# Substitutions in an antibody Fv modelled against an Lrp/AsnC family regulator

Target, an Lrp/AsnC family transcriptional regulator from Thermoprotei: MSKLVESYILILVETGKEYEVAEEIKRIKGVEDVLITYGIYDIVVKVETESLEKLNEIVTRIRRIPGVRQTTTLVGVGV

Starting Fv: VH: EVQLVESGGGLVKPGGSLKLSCAASGFTFSLWAMSWVRQTPEKRLEWVAMIVASGDEIYYPDSVKGRFTISRDNAKNTLYLQMSSLRSEDTAMYYCARDLFVVGADYWGQGTLVTVSA VL: DIQMTQSPASQSASLGESVTITCLASQTVGFDLAWYQQKPGKSPQLLIYAADELEDGVPSRFSGSGSGTKFSFKISSLQAEDFVSYYCQQYDTRPYTFGGGTKLEIK

The predicted pose of the binder on its target:
Amino acid sequence: MSKLVESYILILVETGKEYEVAEEIKRIKGVEDVLITYGIYDIVVKVETESLEKLNEIVTRIRRIPGVRQTTTLVGVGV
Amino acid sequence: EVQLVESGGGLVKPGGSLKLSCAASGFTFSLWAMSWVRQTPEKRLEWVAMIVASGDEIYYPDSVKGRFTISRDNAKNTLYLQMSSLRSEDTAMYYCARDLFVVGADYWGQGTLVTVSA
Amino acid sequence: DIQMTQSPASQSASLGESVTITCLASQTVGFDLAWYQQKPGKSPQLLIYAADELEDGVPSRFSGSGSGTKFSFKISSLQAEDFVSYYCQQYDTRPYTFGGGTKLEIK
């Protein structure tokens, strides 16, 4: 049985672009949830992938969305 | 449920102008990037304009830059393409598309035909 | 601009067979490659994005693979409705560009 990798991606975006970036992220396969937040980060994304390679593809794709300034990935270790 | 309906196509002489419209429904238009894609009589597909949801970033290929202007009215759920200095090479079916940076164009309208002929 | 070279331009096949269509990019596009189906008289419809991800509602007989500069699109167990045209598109680098298309014809 393959084991899913659970991760969270913490995202900073340009002011005013939170909702349009979130809508793009929701279209990516492997994205389980997208939250717009009021804290230090603008968007928090929950991701489940079959591998770290697929996770990296998702992170790379998110970073290319206009308005994304920074991402930080937290990979689950107790899956 | 997503619907995109283009209008405004027609016959125009070289050097002329047309303004295309695309009426959107079935989704929150103001949150989505939109584009125009054309298909020539030879069946080649060409991306010709893109505008982000807020309207503050706009992209064109060199073939239409300076001649075409994409715009949107989020209050009316409508996308526009103002075309000027039209050439015979601009003859095509023009499609409105919901176009995402992460997946490409996931919904297309039916198209509106623009014919540029002397 | 990134040139997308799609081959073959046309292909004949029989029901139940499998076919493979190829797109070559003139420079790397990473995984930002889509495949569209276009039926006669209709607009294109997205089948595959990110090189290998099926759009919702697309039958599993369609598949994609590849990254960088070489991409493949495969239809297994061809059905009558599959004998239409197919296009690849890179969306890595603006201007976004399409392959020249492949018309699939029933033998």
């Amino acid at each position: 049985m393959s084991k899913l990798v659970e991760s969270y991606i913490l995202i900073l975006v340009e002011t005013g672009k939170e909702y349009e970036v979130a809508e793009e992220i929701k279209r990516i396969k492997g994205v389980e949830d997208v939250l717009i937040t009021y804290g230090i980060y603008d968007i928090v994304v929950k991701v489940e992938t079959e591998s770290l390679e697929k996770l990296n593809e998702i992170v790379t794709r998110i970073r290319r969305i206009p308005g994304v300034r920074q991402t930080t990935t937290l990979v689950g270790v107790g899956v | 449920e997503v619907q995109l309906v283009e209008s405004g196509g027609g016959l125009v002489k070289p050097g002329g102008s047309l303004k295309l419209s695309c009426a959107a429904s079935g989704f929150t238009f103001s949150l989505w990037a939109m584009s125009w894609v054309r298909q020539t009589p030879e069946k080649r597909l060409e991306w010709v304009a893109m505008i982000v949801a807020s309207g503050d970033e706009i992209y064109y290929p060199d073939s239409v830059k300076g001649r075409f202007t994409i715009s949107r009215d989020n209050a009316k759920n409508t996308l526009y393409l103002q075309m000027s200095s039209l050439r015979s090479e601009d003859t095509a079916m023009y499609y409105c598309a919901r176009d995402l940076f992460v997946v490409g164009a996931d919904y297309w309208g039916q198209g509106t035909l623009v014919t540029v002929s002397a | 601009d990134i040139q997308m070279t799609q081959s073959p331009a046309s292909q004949s096949a029989s029901l139940g067979e499998s076919v493979t269509i190829t797109c070559l990019a003139s420079q790397t596009v990473g995984f930002d490659l889509a495949w569209y189906q276009q039926k006669p008289g209709k607009s294109p419809q997205l089948l595959i994005y990110a090189a290998d991800e099926l759009e919702d509602g697309v039958p599993s007989r369609f598949s994609g693979s590849g990254s960088g500069t070489k991409f493949s699109f495969k239809i297994s167990s061809l059905q009558a409705e599959d004998f239409v045209s197919y296009y690849c598109q890179q969306y890595d680098t603006r201007p976004y560009t399409f392959g020249g298309g492949t018309k699939l014809e029933i033998k």

The site comprised target helix residues K17, Y19, E20, E23, E24, R27, K54, E57, R61 and R64, and loop residues E14, I28, K29, I65, P66 and G67. Binder residues are marked HC (heavy chain) or LC (light chain) and numbered sequentially along each chain; unmarked residues belong to the target.

All structures and effects on binding were computed, not measured. Each design was compared with its parent, the best design up to that point.

## Design 1: HC W32V/F101N

With HC W32V/F101N, predicted engagement of the target was severely impaired. In the parent, HC W32 in CDR-H1 lay against E23 and R27, while HC F101 in CDR-H3 touched P66 and E24, with a backbone hydrogen bond to the latter. The variant could not be placed reliably. Losing aromatic surface may have mattered, but neither substitution was tested alone.

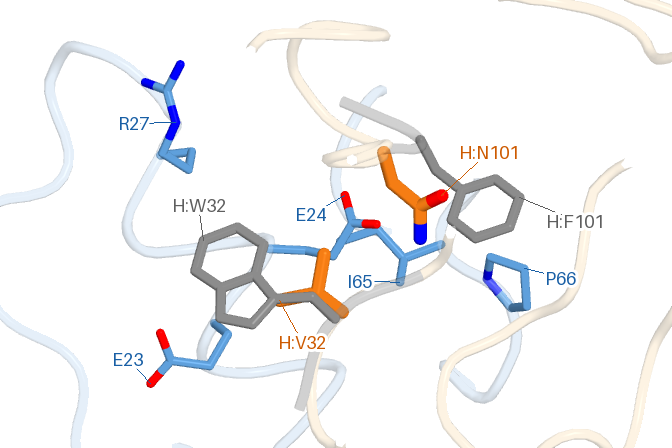
HC W32V/F101N overlaid on the parent pose near E23, E24, R27 and P66, with old side chains gray, new ones orange and target residues blue. Throughout, dashed lines are the polar contacts of just the one model drawn; the description keeps to bonds found in a majority of the models.

## Design 2: HC F101D/V102I, LC Y49H

In the HC F101D/V102I, LC Y49H variant, modelled recognition was far poorer, with no dependable pose. HC V102 had nestled among E24, I28, R61 and I65, and framework residue LC Y49 had hydrogen-bonded to the backbone of R27 and K29. Aspartate at HC 101 might repel E24, although any of the substitutions could have contributed.

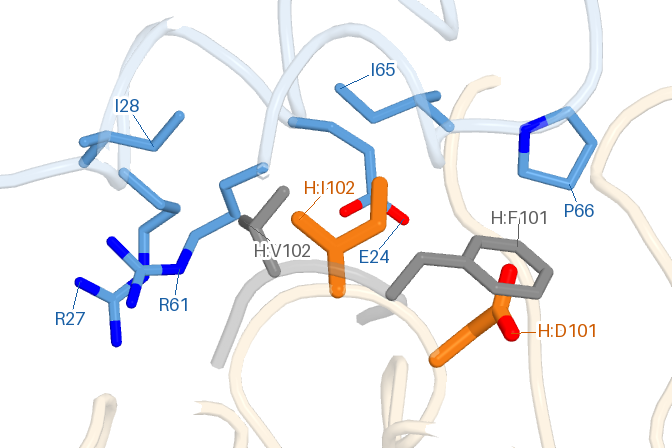
HC F101D/V102I overlaid on the parent pose near E24, I28, I65 and P66.

## Design 3: LC D92F

Predicted affinity fell sharply with LC D92F. This CDR-L3 aspartate had formed a salt bridge with R64, which phenylalanine could not supply. No convincing pose emerged, suggesting that this parent relied on the charge pair.

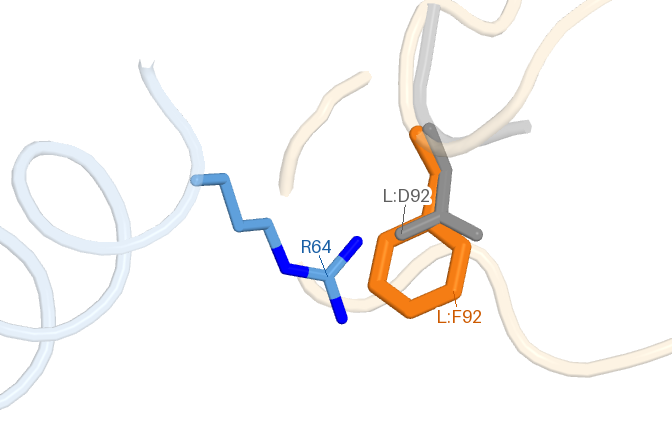
LC D92F overlaid on the parent pose beside R64.

## Design 4: HC W32M, LC Y49R/A50V

On taking HC W32M and LC Y49R/A50V, the binder was expected to engage much less well, and its placement became uncertain. HC W32 had covered E23 and R27, and LC A50 in CDR-L2 had grazed R61. Arginine at LC 49 replaced a hydrogen-bonding tyrosine with positive charge near R27, K29 and R61, a plausible but unisolated liability.

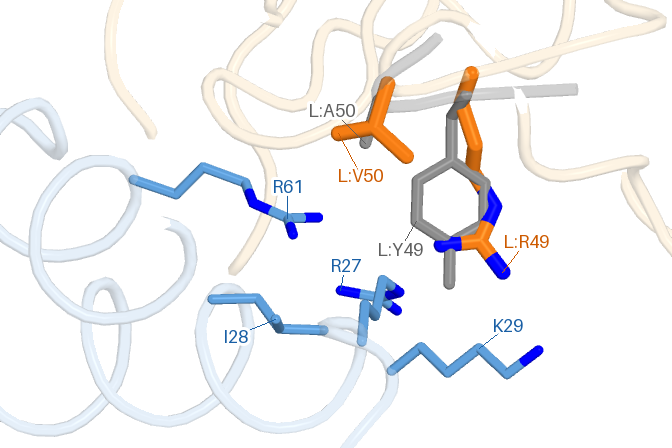
LC Y49R/A50V near R27, K29 and R61.

## Design 5: LC Y49D

In the LC Y49D variant, predicted recognition was essentially intact. Aspartate traded the tyrosine's hydrogen bonding to the R27 and K29 backbone for a salt bridge with R61. Some heavy-chain contacts with E23 and E24 disappeared, perhaps offsetting that gain. The parent was retained.

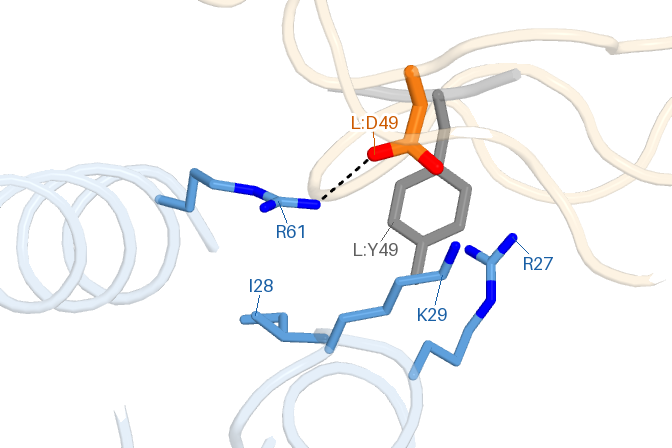
LC Y49D near R27, K29 and R61.

## Design 6: HC R98Y

Computed affinity stayed about level with HC R98Y. Tyrosine removed a CDR-H3 positive charge near R27 but made no lasting target contact. The pose shifted: HC V52 came against E20, HC L100 left R27, and HC D99 approached the like-charged E23. One repulsion had apparently been exchanged for another, and the parent was kept.

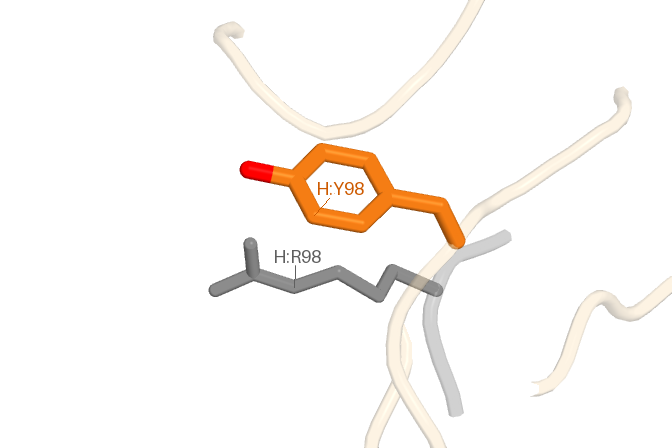
HC R98Y with the parent overlaid on the variant's pose and no target residue near enough to show.

## Design 7: LC E53D/D92F

With LC E53D/D92F, predicted engagement was enhanced. The shorter acid at LC 53 in CDR-L2 still touched K29 but lost its salt bridge with K54. LC F92 lay against R64 in place of the former charge pair, and LC F31 gained contact with R61.

An aromatic ring can pack well along an arginine, yet LC D92F alone had been strongly unfavorable. Its effect therefore appeared to depend on LC E53D, for reasons the contacts did not reveal. This design became the parent.

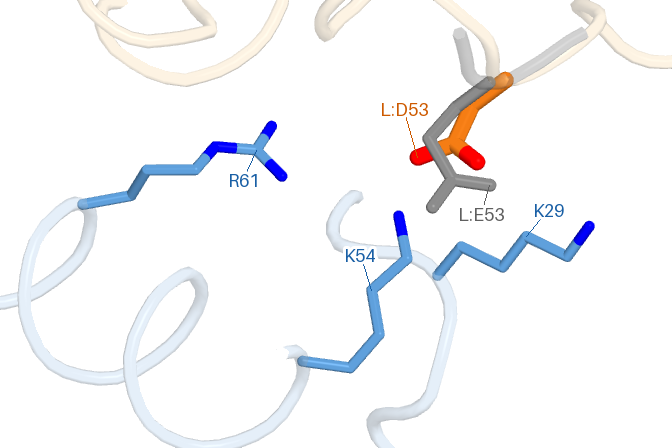
LC E53D near K29, K54 and R61.

## Design 8: HC V102A, LC F31L

In the HC V102A, LC F31L variant, modelled recognition was much poorer, and no trustworthy pose was found. HC V102 had packed among E24, I28 and I65, with backbone hydrogen bonds to E24 and R61. LC F31 in CDR-L1 had rested on E57 and R61. Both replacements were smaller, so lost packing at either position could have been responsible.

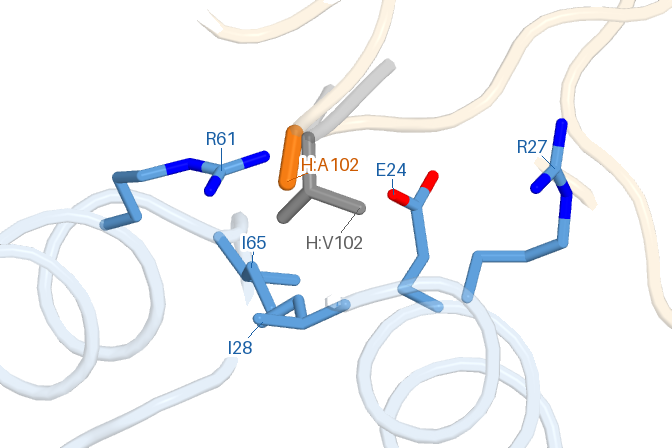
HC V102A overlaid on the parent pose among E24, I28, R61 and I65.

## Design 9: HC V102F

Predicted affinity dropped steeply with HC V102F, again without a reliable pose. Phenylalanine preserved hydrophobicity but was probably too bulky for the space valine occupied beside I28 and I65. Crowding there could also have disturbed the backbone hydrogen bonds to E24 and R61.

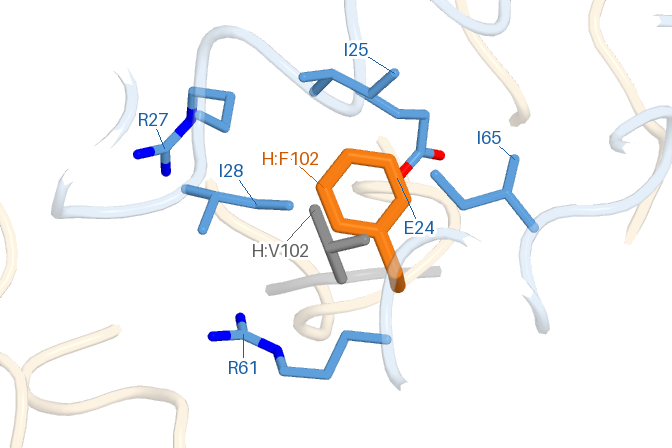
HC V102F overlaid on the parent pose among E24, I28, R61 and I65.

## Design 10: HC S54D/E57R/L100F

Once the binder took on HC S54D/E57R/L100F, its expected engagement improved. In CDR-H2, HC S54 had only brushed K17 and E20; aspartate formed a salt bridge with K17, though close to the acidic E20. HC E57 had paired with K17 while lying near E14. Arginine reversed this arrangement, pairing with E14, lying near K17 and also touching P66.

HC F100 in CDR-H3 kept the leucine's contacts with E24 and R27, while HC W32 drew away from E23 and LC F31 from R61. Complementing both E14 and K17 may have helped, but individual contributions were unresolved. All three substitutions were carried forward.

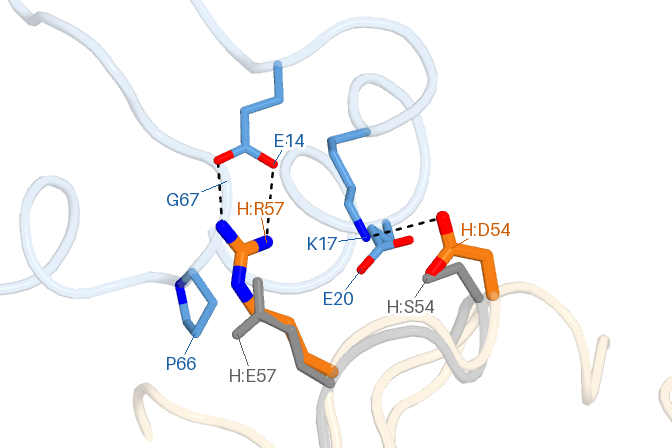
HC S54D/E57R near E14, K17, E20 and P66.

## Design 11: HC V52T

In the HC V52T variant, predicted recognition was about unchanged. Both valine and the similarly shaped threonine only skimmed K17 and E20, consistent with a peripheral CDR-H2 position. A new backbone hydrogen bond between HC A53 and E20 brought no clear benefit, and the parent stood.

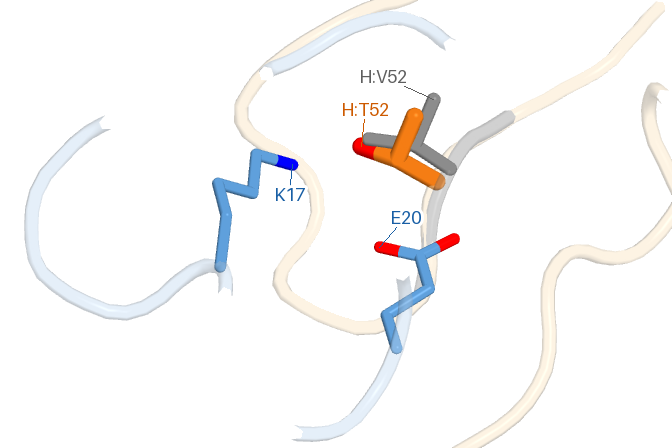
HC V52T beside K17 and E20.

## Design 12: HC F100L, LC E55A/F92D

Computed affinity declined greatly with HC F100L and LC E55A/F92D, and the pose was left undefined. The reversions at HC 100 and LC 92 removed rings from against E24, R27 and R64, but restored residues the starting design had accommodated. Suspicion thus fell on removing the salt bridge between LC E55 in CDR-L2 and R27, although that substitution was not isolated.

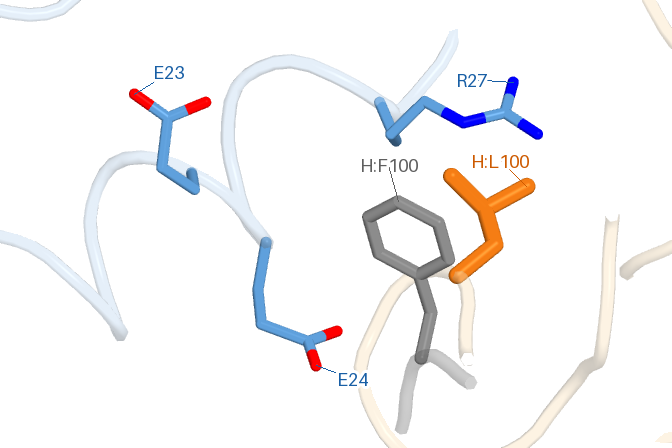
HC F100L overlaid on the parent pose near E23, E24 and R27.

## Design 13: HC W32I

With HC W32I, predicted engagement was greatly enhanced. Tryptophan made only marginal contact with E23 in this parent, whereas isoleucine packed against it. HC D106 also settled against R27, although HC R98 came close to that like charge again.

The compact, branched side chain may have let the neighboring loops seat better. Valine and methionine had appeared here only with other substitutions in another parent, so smaller size could not be called sufficient. This design became the parent.

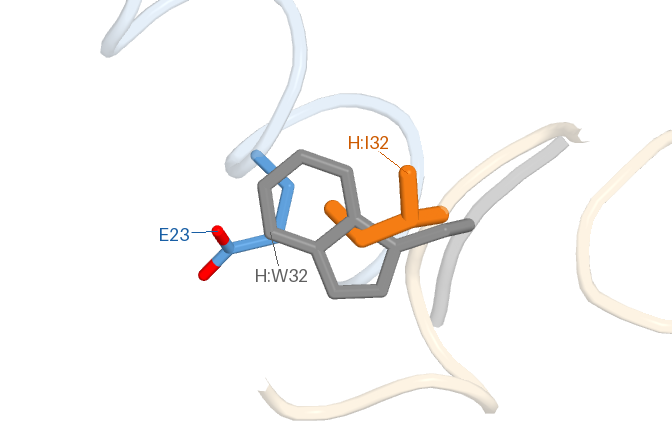
HC W32I beside E23.

## Design 14: LC D32E

In the LC D32E variant, modelled recognition was far poorer. The CDR-L1 aspartate had formed a salt bridge with R64, but glutamate merely grazed T71, T72 and T73, outside the original site. Since charge was conserved, the extra methylene group probably spoiled the geometry of the pairing.

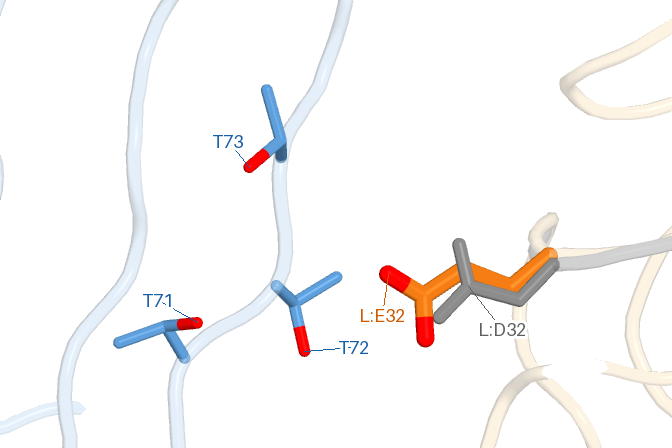
LC D32E near T71, T72 and T73, with the parent overlaid on the variant's pose.

## Design 15: HC D56E/V103D

Predicted affinity was much lower with HC D56E/V103D. Glutamate at HC 56 in CDR-H2 kept the salt bridge with K17. Aspartate at HC 103 in CDR-H3 kept the valine's contact with R27 and added a salt bridge to it. LC D53, which had paired with K54 in this parent, no longer did so.

These contacts did not readily explain so large a decline. Possibly another acid was costly where LC E55 and HC D106 already served R27.

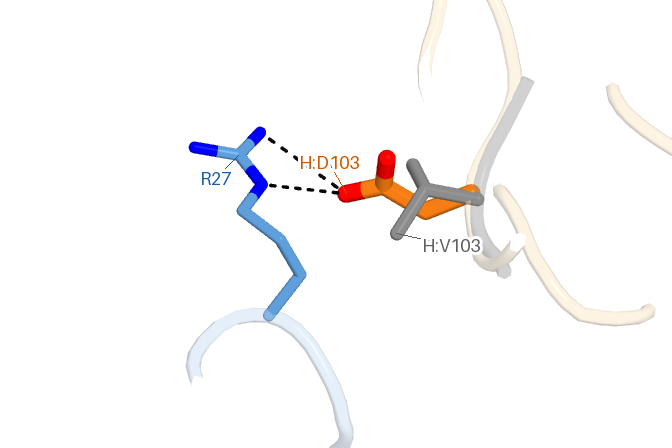
HC V103D beside R27.

## Design 16: HC D56L, LC Y49A/F92N

With HC D56L and LC Y49A/F92N, expected engagement was impaired. Leucine gave up the salt bridge with K17, and alanine lost the tyrosine's by now faint contacts with R27, K29 and R61. LC N92 scarcely reached R64, where phenylalanine had provided packing and a backbone hydrogen bond. New contact between LC A50 and R61 apparently did not compensate, and the parent was retained.

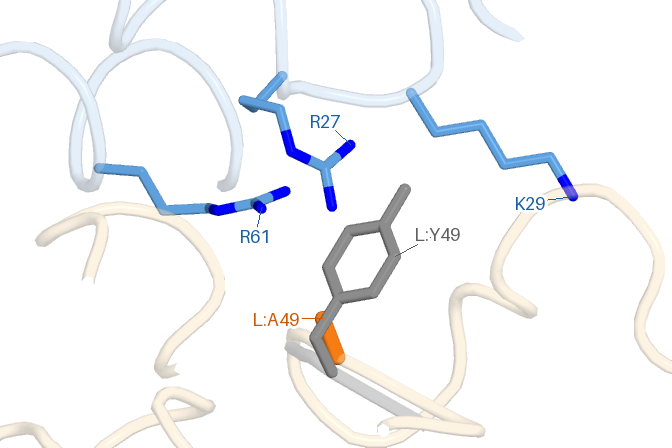
LC Y49A near R27, K29 and R61.

## The final design and the target's preferences

The best was design 13, carrying HC W32I/S54D/E57R/L100F and LC E53D/D92F. Its interface was modelled with confidence, and its predicted binding far exceeded that of the starting Fv.

Final Fv: VH: EVQLVESGGGLVKPGGSLKLSCAASGFTFSLIAMSWVRQTPEKRLEWVAMIVADGDRIYYPDSVKGRFTISRDNAKNTLYLQMSSLRSEDTAMYYCARDFFVVGADYWGQGTLVTVSA VL: DIQMTQSPASQSASLGESVTITCLASQTVGFDLAWYQQKPGKSPQLLIYAADDLEDGVPSRFSGSGSGTKFSFKISSLQAEDFVSYYCQQYFTRPYTFGGGTKLEIK

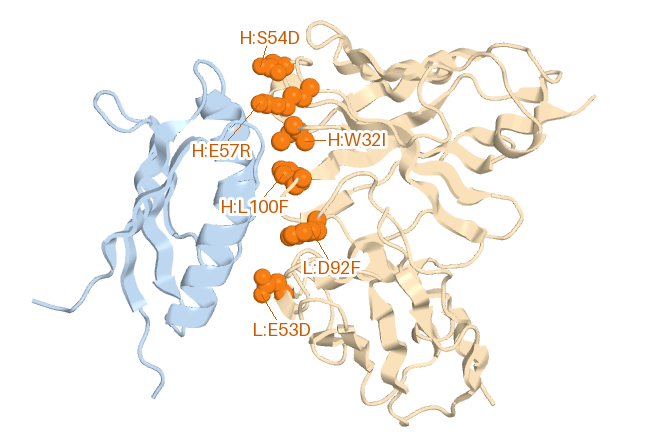
The final complex, with the target pale blue, the binder pale orange and side chains differing from the start as orange spheres.

The predictions favored a close-fitting hydrophobic center: HC F100, F101, V102 and V103 against E24, R27, I28, I65 and P66, with valine preferred to phenylalanine at HC 102. Beside it, isoleucine at HC 32 against E23 gave the clearest gain from a single substitution.

Around this center, the favored designs matched the target's charges. HC D54 and D56 met K17, HC R57 met E14, HC D106 and LC E55 met R27, LC D52 and D53 met K54, and LC D32 met R64. R64 also accepted phenylalanine at LC 92 when LC D53 was present. HC 52, HC 98 and LC 49 each tolerated a substitution without benefit.

The predictions argued most directly against bulk at HC 102, a longer acid at LC 32, and LC D92F on its own. Less certainly, they disfavored polar replacements at HC 101 and HC 103, positive charge at LC 49, and removing the acid at LC 55 or HC 56.